# Nanobody substitutions against a Flavobacterium DUF4907 protein

The target is a DUF4907 domain-containing protein from Flavobacterium.

Target sequence: MKNQFIVVLIIVCLIGCRKEPQFSTATFQTRNGWGYTIAINKKVVIKQSIIPTVVGNQSFVTKKEALKTAAVVLRKLKRFGNPTLTKNEIDSLQITYQHE

Starting nanobody, numbered sequentially: QVQLQESGGGLVQPGGSLRLSCSASGSISNFILVGWYRQALGKQRELVANIFSTGFTMYIDSVKGRFTISRDNAKNMVYLQMNSLKPEDTAVYFCNAFTQRGGRGYQAEQYWGQGTQVTVSS

Co-folded model of the target and the binder:
């Protein structure tokens, strides 16, 4: 019985000592600009080709703006499990887009 | 439209175990991620664990090693195995899912279950 307890504790320790997940962001070119991806261990889990909440299916004008937005999404995903942005959050990022 | 329904909550003594289940009306293979959140009385709802479409899992530090999230795509079920339960785990537990409508270009939509109570008390 103690030996089974020790084996269970060792298994839990080995799981807890496993390599941490490797999150990454990247950009990709769209027809009209840039989008971002979020990957875990090099597998894409989110692909976003247009600026969230903005009318007209507009892509990000620059890689820098796409990456800035992806960084916020990744932080929300890791801390809160929520990969979505509100209009207020997009507005706070001061992303360049055409107002129609 | 996606509907989520939790089950498996209840009263358990400290150190005990419970297994929560979440059934979905749509195929969970289409979800970007599915997870469990909890809300204790007077507190904000917090993430507990999630599982991505790729099978990768995440846990908050306070449940690591005690809780295990899993999914069964054939049965459209997501599970939370909760072991070594503590009074601090007492909360309403909610199933949650994110899916992308129509393609990968649009922002994901979020769906919630109605919650199941877990009470850990002597």

Every structure and binding effect described here is a computed prediction, and nothing has been measured.

## Round 1: phenylalanine 52 to methionine

The binder's Phe52, in CDR2, rests against the target's Ile40, Val45 and Leu77. With methionine there, predicted affinity decreases sharply, and the starting design remains the incumbent. The variant cannot be placed reliably on the target, so we can only suppose that a flexible chain replaces the rigid ring poorly.

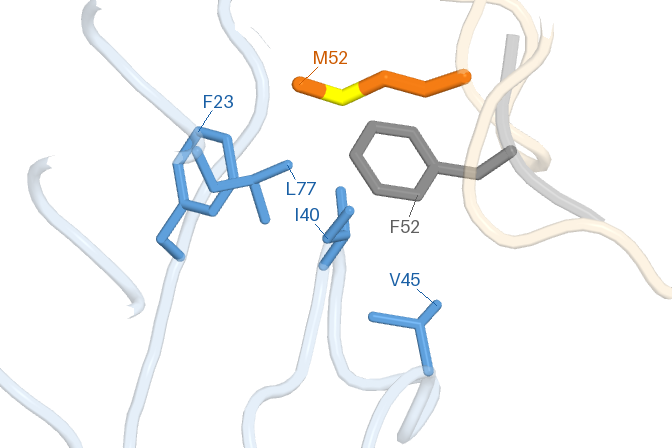
Phenylalanine 52 (gray) to methionine (orange), with target Phe23, Ile40, Val45 and Leu77 in blue. Only one of the repeated predictions is pictured each time, with dashes for its possible hydrogen bonds; only those that persist from model to model count as bonds in the text.

## Round 2: phenylalanine 31 to isoleucine

In CDR1, Phe31 makes no consistent contact with the target. The isoleucine variant is predicted to bind better and becomes the incumbent. Ile31 has no lasting partner either, so the contacts do not explain the gain.

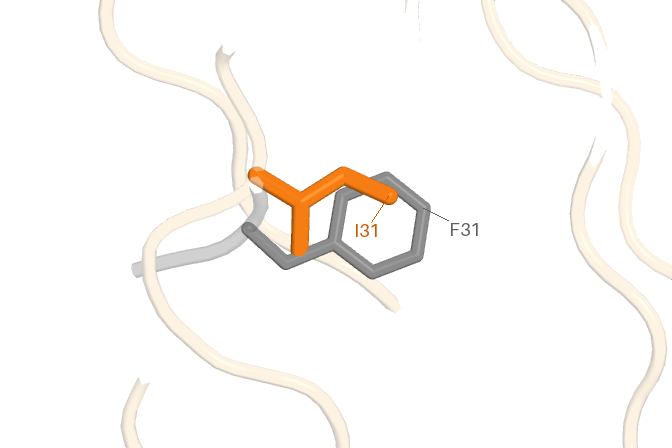
Phenylalanine 31 to isoleucine, with no target residue near enough to draw.

## Round 3: alanine 108 to glycine

Ala108, in CDR3, just grazes the target's Thr84. Removing its methyl group reduces predicted binding. Gly108 only brushes target Gln48, and although hydrogen bonds form elsewhere, CDR3 loses packing against target Ile50, Asn82 and Thr84. Glycine may leave the loop too loose.

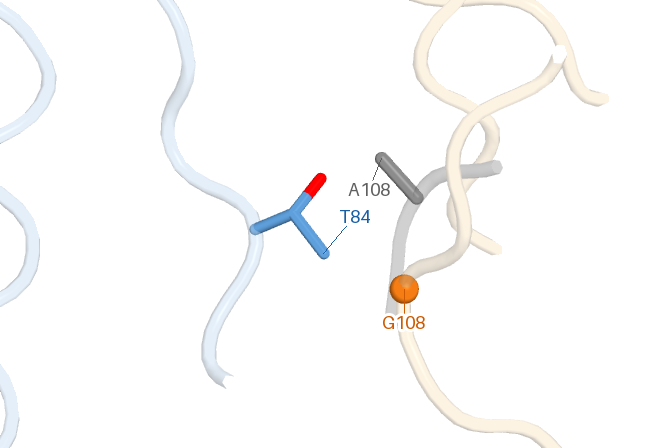
Alanine 108 to glycine, beside target Thr84.

## Round 4: asparagine 50 to threonine and phenylalanine 52 to tyrosine

In CDR2, Asn50 lightly touches target Gly81, while Phe52 covers target Ile40, Val45 and Leu77. The double substitution underperforms the incumbent in silico. Thr50 has no stable contact, and Tyr52 meets target Phe23, Ile40 and Leu77, hydrogen bonding to the Leu77 backbone. Burying a hydroxyl may cost more than that bond returns, but the substitutions' effects cannot be separated.

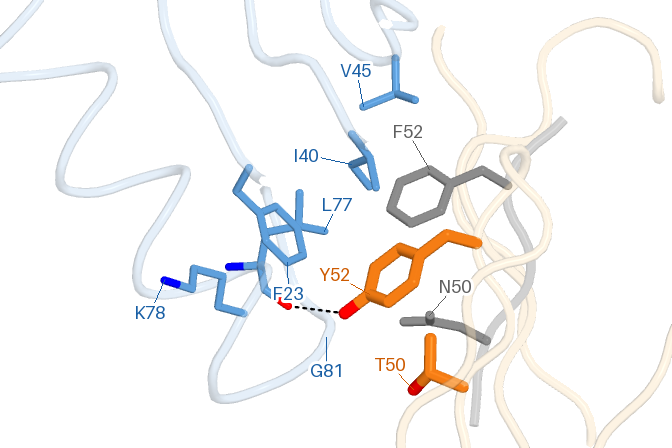
Asparagine 50 to threonine and phenylalanine 52 to tyrosine, near target Phe23, Ile40, Leu77 and Gly81.

## Round 5: phenylalanine 52 to leucine

Leucine now replaces the binder ring that spans target Ile40, Val45 and Leu77. Predicted affinity is far lower. Leu52 reaches only Ile40, and the binder's Met58 loses target Phe23. Hydrophobicity alone seems insufficient on a patch that suits a broad, flat side chain.

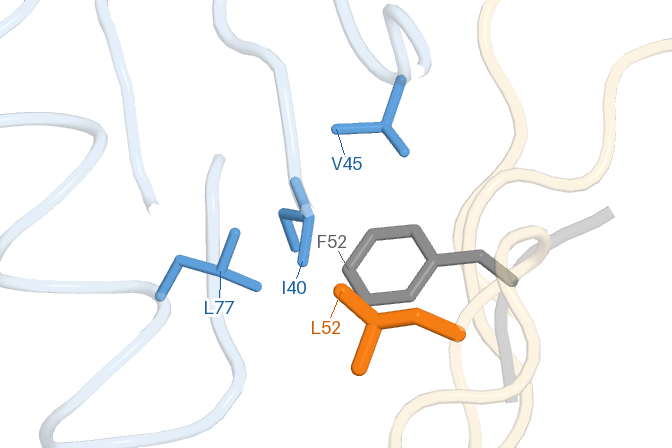
Phenylalanine 52 to leucine, against target Ile40, Val45 and Leu77.

## Round 6: glycine 105 to proline

The backbone of Gly105, in CDR3, hydrogen bonds to target Gln48. The proline variant is predicted to bind much worse. Pro105 lies against target Ile50 and Asn57, and the hydrogen bond is gone. Proline lacks an amide hydrogen and restricts the backbone, either of which could upset this loop.

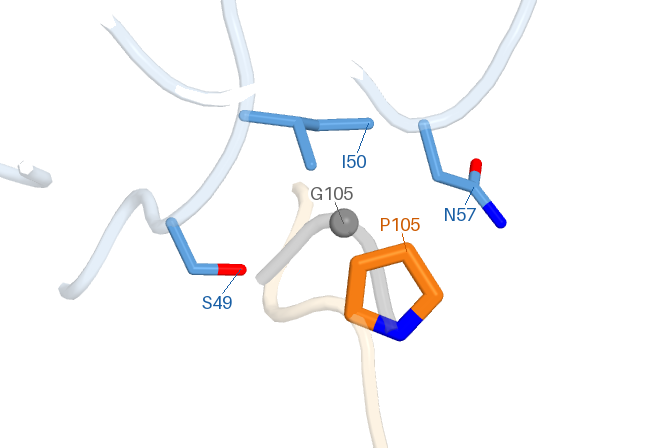
Glycine 105 to proline, with the old binder overlaid on the new pose, near target Ser49, Ile50 and Asn57.

## Round 7: methionine 58 to phenylalanine

In the incumbent, Met58 of CDR2 sits against target Phe23 and Leu77. Predicted affinity decreases with phenylalanine. The ring only skims target Pro21 and Lys78, and the binder's framework Leu47 loses target Phe80. A rigid ring probably cannot settle where methionine bends to fit.

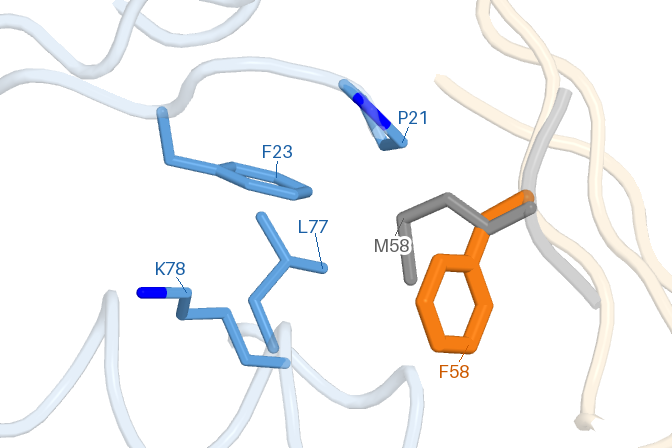
Methionine 58 to phenylalanine, among target Pro21, Phe23, Leu77 and Lys78.

## Round 8: threonine 54 to isoleucine and phenylalanine 56 to valine

Within CDR2, Thr54 leans on target Lys43, and Phe56 on target Pro21 and Ile40. This variant outperforms the incumbent in silico, so both substitutions are carried forward with Ile31. Ile54 reaches target Ile40 and Val45, while the smaller Val56 keeps the ring's partners. Elsewhere, binder Tyr106 gains a hydrogen bond to target Asn57. Fuller coverage of the hydrophobic patch is a plausible reason, though neither substitution can be credited alone.

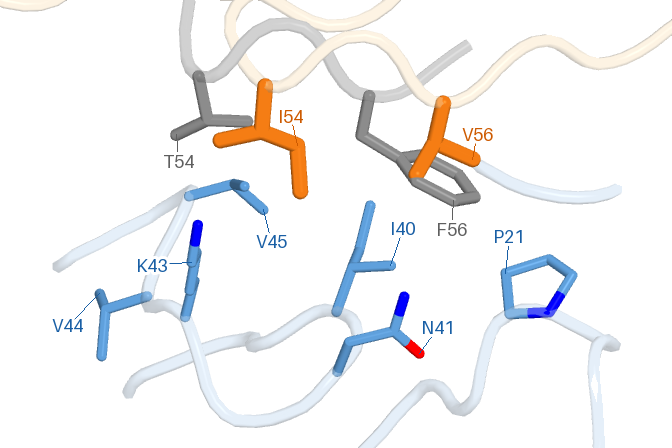
Threonine 54 to isoleucine and phenylalanine 56 to valine, near target Pro21, Ile40, Lys43 and Val45.

## Round 9: phenylalanine 52 to histidine and isoleucine 54 to leucine

Binder Phe52 now contacts target Phe23, Ile40 and Leu77, and binder Ile54 contacts target Ile40 and Val45. Changing both greatly reduces predicted binding. His52 lets go of Phe23, and Leu54 trades Val45 for target Lys43. A smaller, polar ring likely suits this greasy surface badly, although the leucine may contribute.

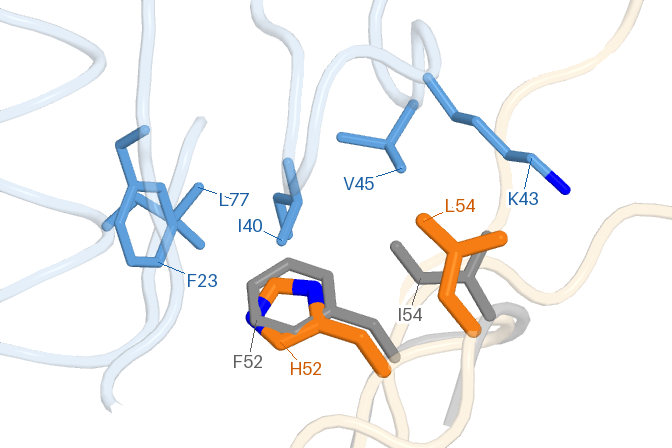
Phenylalanine 52 to histidine and isoleucine 54 to leucine, with target Phe23, Ile40, Lys43, Val45 and Leu77.

## Round 10: tyrosine 106 to phenylalanine

Tyr106, in CDR3, lies against target Ile50 and Asn57 and hydrogen bonds to the latter. Without the hydroxyl, predicted binding is essentially unchanged, and the incumbent keeps its tyrosine. Phe106 retains Ile50 but loses Asn57, which suggests that the hydrogen bond adds little.

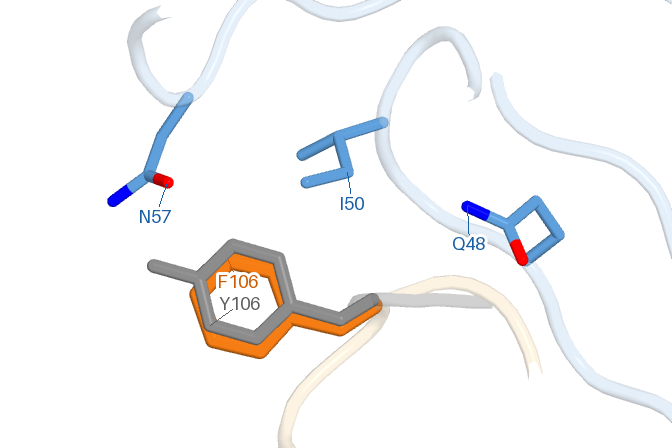
Tyrosine 106 to phenylalanine, beside target Gln48, Ile50 and Asn57.

## Round 11: alanine 108 to serine

The binder's Ala108 makes only glancing contact with target Pro83 and Thr84. With serine, predicted affinity is lower. Ser108 hydrogen bonds to target Gln48, but binder Phe98 loses target Asn82, and binder Gln107 loses target Pro52. The polar contact apparently fails to repay the lost packing.

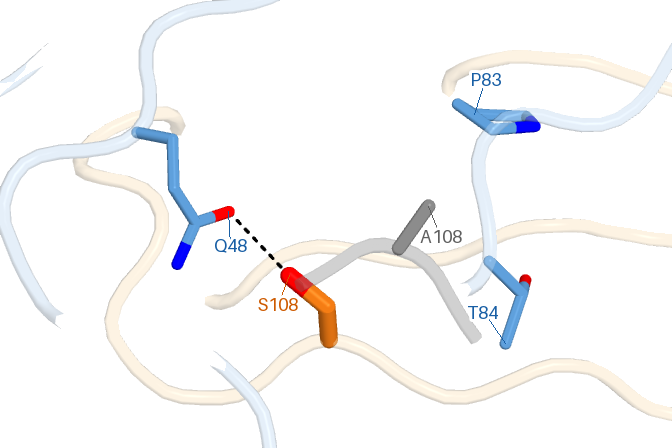
Alanine 108 to serine, near target Gln48, Pro83 and Thr84.

## Round 12: methionine 58 to aspartate and phenylalanine 98 to histidine

Binder Met58 here touches target Phe23 and Lys78, while Phe98 of CDR3 lies along target Asn82, Pro83 and Thr84. The pair underperforms in silico by a wide margin. Asp58 scarcely reaches target Pro21, and His98 keeps Asn82 and Pro83, adding a hydrogen bond to Asn82 but losing Thr84. Both substitutions give up nonpolar surface, and either could drive the drop.

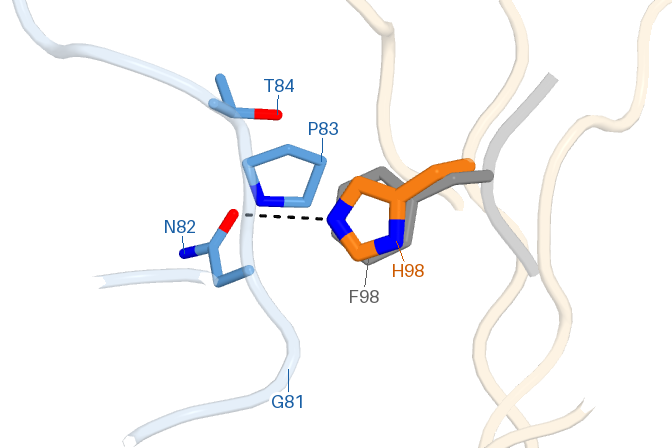
Phenylalanine 98 to histidine, along target Gly81, Asn82, Pro83 and Thr84.

## Round 13: phenylalanine 52 to isoleucine and valine 56 to isoleucine

The binder's Phe52 nestles among target Phe23, Ile40 and Leu77, and its Val56 meets target Pro21 and Ile40. With isoleucine at both positions, predicted affinity decreases steeply. Ile52 touches target Ile40 and Val45 but misses Phe23 and Leu77, whereas Ile56 keeps valine's partners. The missing ring is the likelier cause, given rounds 1 and 5, but this pair does not isolate it.

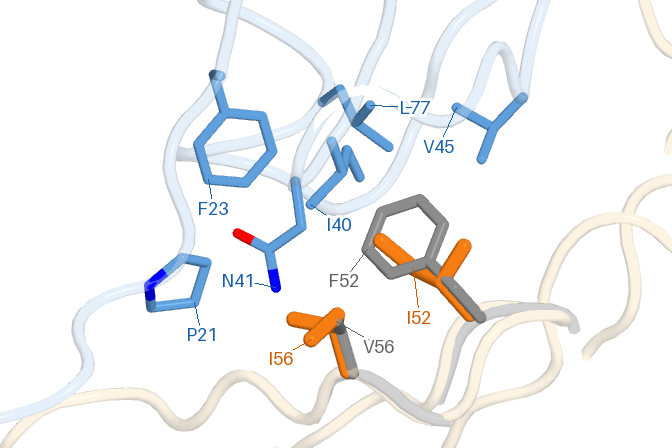
Phenylalanine 52 and valine 56 each to isoleucine, with target Pro21, Phe23, Ile40, Val45 and Leu77.

## Round 14: glutamine 107 to asparagine

Gln107, in CDR3, runs alongside target Pro52 and Thr84 and hydrogen bonds to the backbone of target Leu85. The variant with the shorter amide is predicted to bind worse. Asn107 keeps the bond and Pro52, but both it and binder Phe98 lose their packing against Thr84. Glutamine's extra methylene may let the loop bond and pack at once.

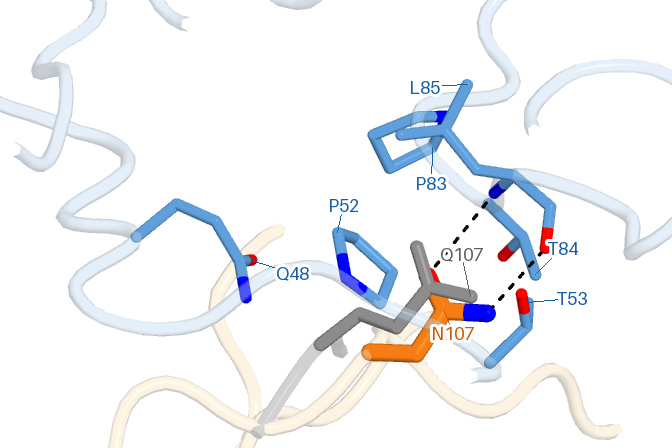
Glutamine 107 to asparagine, near target Pro52, Thr84 and Leu85.

## Round 15: methionine 58 to lysine

Lysine takes the place of binder Met58, which rests on target Phe23 and Lys78. Predicted binding is reduced. Lys58 still reaches Phe23 but no longer contacts Lys78. Its flexible chain seems to fit, while its charge is probably unwelcome beside another lysine.

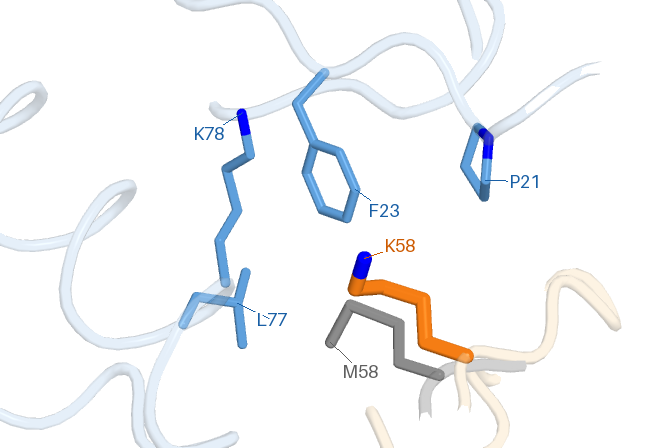
Methionine 58 to lysine, among target Pro21, Phe23, Leu77 and Lys78.

## Round 16: tyrosine 106 to serine and glutamine 107 to threonine

In CDR3, Tyr106 engages target Ile50 and Asn57, and its neighbor Gln107 engages target Pro52, Thr84 and Leu85. Shortening both leaves predicted affinity much lower. Neither new residue holds a persistent contact, presumably for lack of reach. Since the tyrosine hydroxyl appeared dispensable in round 10, the loss probably lies with the ring, the glutamine or both.

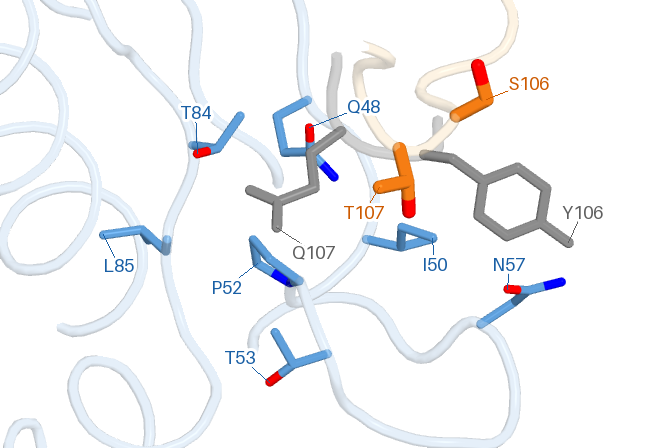
Tyrosine 106 to serine and glutamine 107 to threonine, with target Ile50, Pro52, Asn57, Thr84 and Leu85.

## Round 17: valine 56 to methionine

Binder Val56 sits against target Pro21 and Ile40. Methionine underperforms it in silico. Met56 keeps those partners and adds target Asn41, while binder Tyr106 loses its seemingly minor bond to target Asn57. The contacts offer no clear explanation, though ordering a flexible chain may carry a cost.

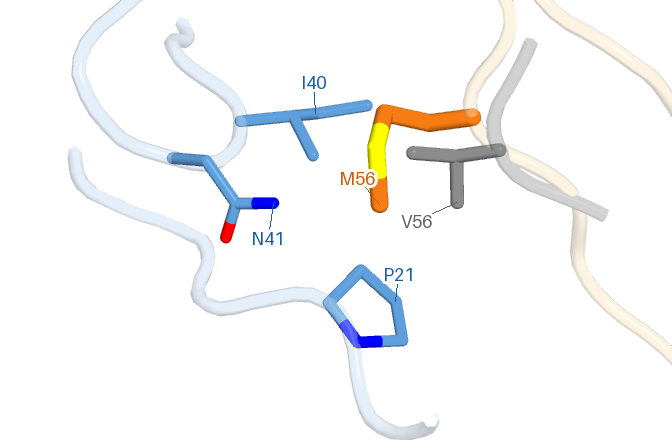
Valine 56 to methionine, beside target Pro21, Ile40 and Asn41.

## Round 18: alanine 108 to isoleucine

Isoleucine replaces the binder's Ala108, which hardly reaches target Pro83 and Thr84. Predicted affinity increases, and this variant becomes the incumbent. Ile108 fits against target Ile46, Pro83 and Thr84. Binder Gln107 gives up target Thr84 and its bond to Leu85, and binder Tyr106 its bond to target Asn57. Filling this space with nonpolar bulk probably outweighs those losses, and neither glycine nor serine could supply it.

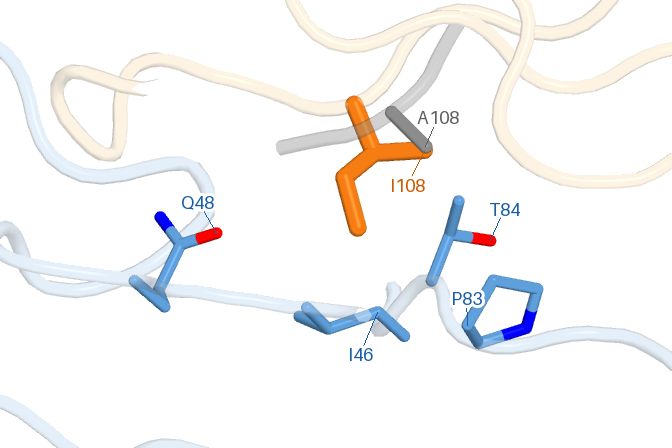
Alanine 108 to isoleucine, among target Ile46, Gln48, Pro83 and Thr84.

## The final design

The best design comes from round 18 and combines phenylalanine 31 to isoleucine, threonine 54 to isoleucine, phenylalanine 56 to valine and alanine 108 to isoleucine. It is predicted to bind far better than the starting nanobody, and its interface is modelled with confidence.

Final sequence: QVQLQESGGGLVQPGGSLRLSCSASGSISNIILVGWYRQALGKQRELVANIFSIGVTMYIDSVKGRFTISRDNAKNMVYLQMNSLKPEDTAVYFCNAFTQRGGRGYQIEQYWGQGTQVTVSS

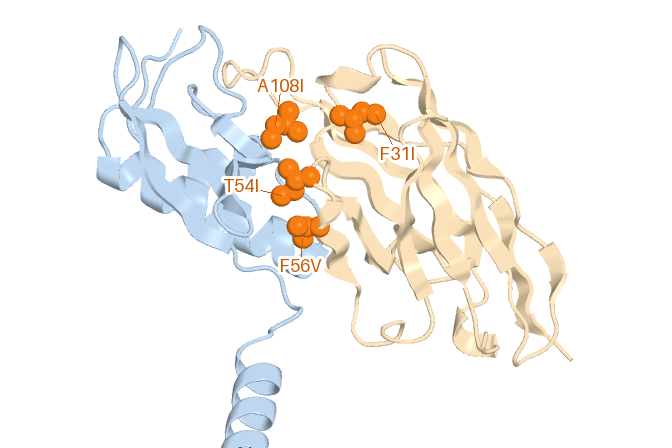
The final complex, with the target pale blue, the binder pale orange and the substituted side chains as orange spheres.

## What the target wants from a binder

The predictions favor a nonpolar CDR2 over the target's Phe23, Ile40, Val45 and Leu77. Binder Phe52 is central, and every variant that replaces it has lower predicted affinity. Around it, the preferred binder residues are the branched pair Ile54 and Val56, together with a flexible, uncharged methionine at 58.

In CDR3, the predictions favor Phe98 along target Asn82 to Thr84, glycine at 105, an aromatic ring at 106 against target Ile50, and glutamine's length at 107. Position 108 benefits from a larger hydrophobic side chain that reaches target Ile46 and Pro83. In the final model, CDR3 also hydrogen bonds to the target's backbone: Gln100 to target Lys47, Gly105 to target Ser49, and Gln107 now to target Ile51 and Thr53. The framework's Tyr37 and Leu47, never varied, hold target Phe80 and Gly81. Away from these contacts, isoleucine is preferred to phenylalanine at binder position 31.

The predictions argue against an aliphatic chain at binder position 52, a charge or rigid ring at 58, methionine at 56, proline at 105, shortening the 106 and 107 pair, and glycine or serine at 108. They also discourage trading packing for hydrogen bonds, since several variants gain such bonds and are still predicted to bind worse.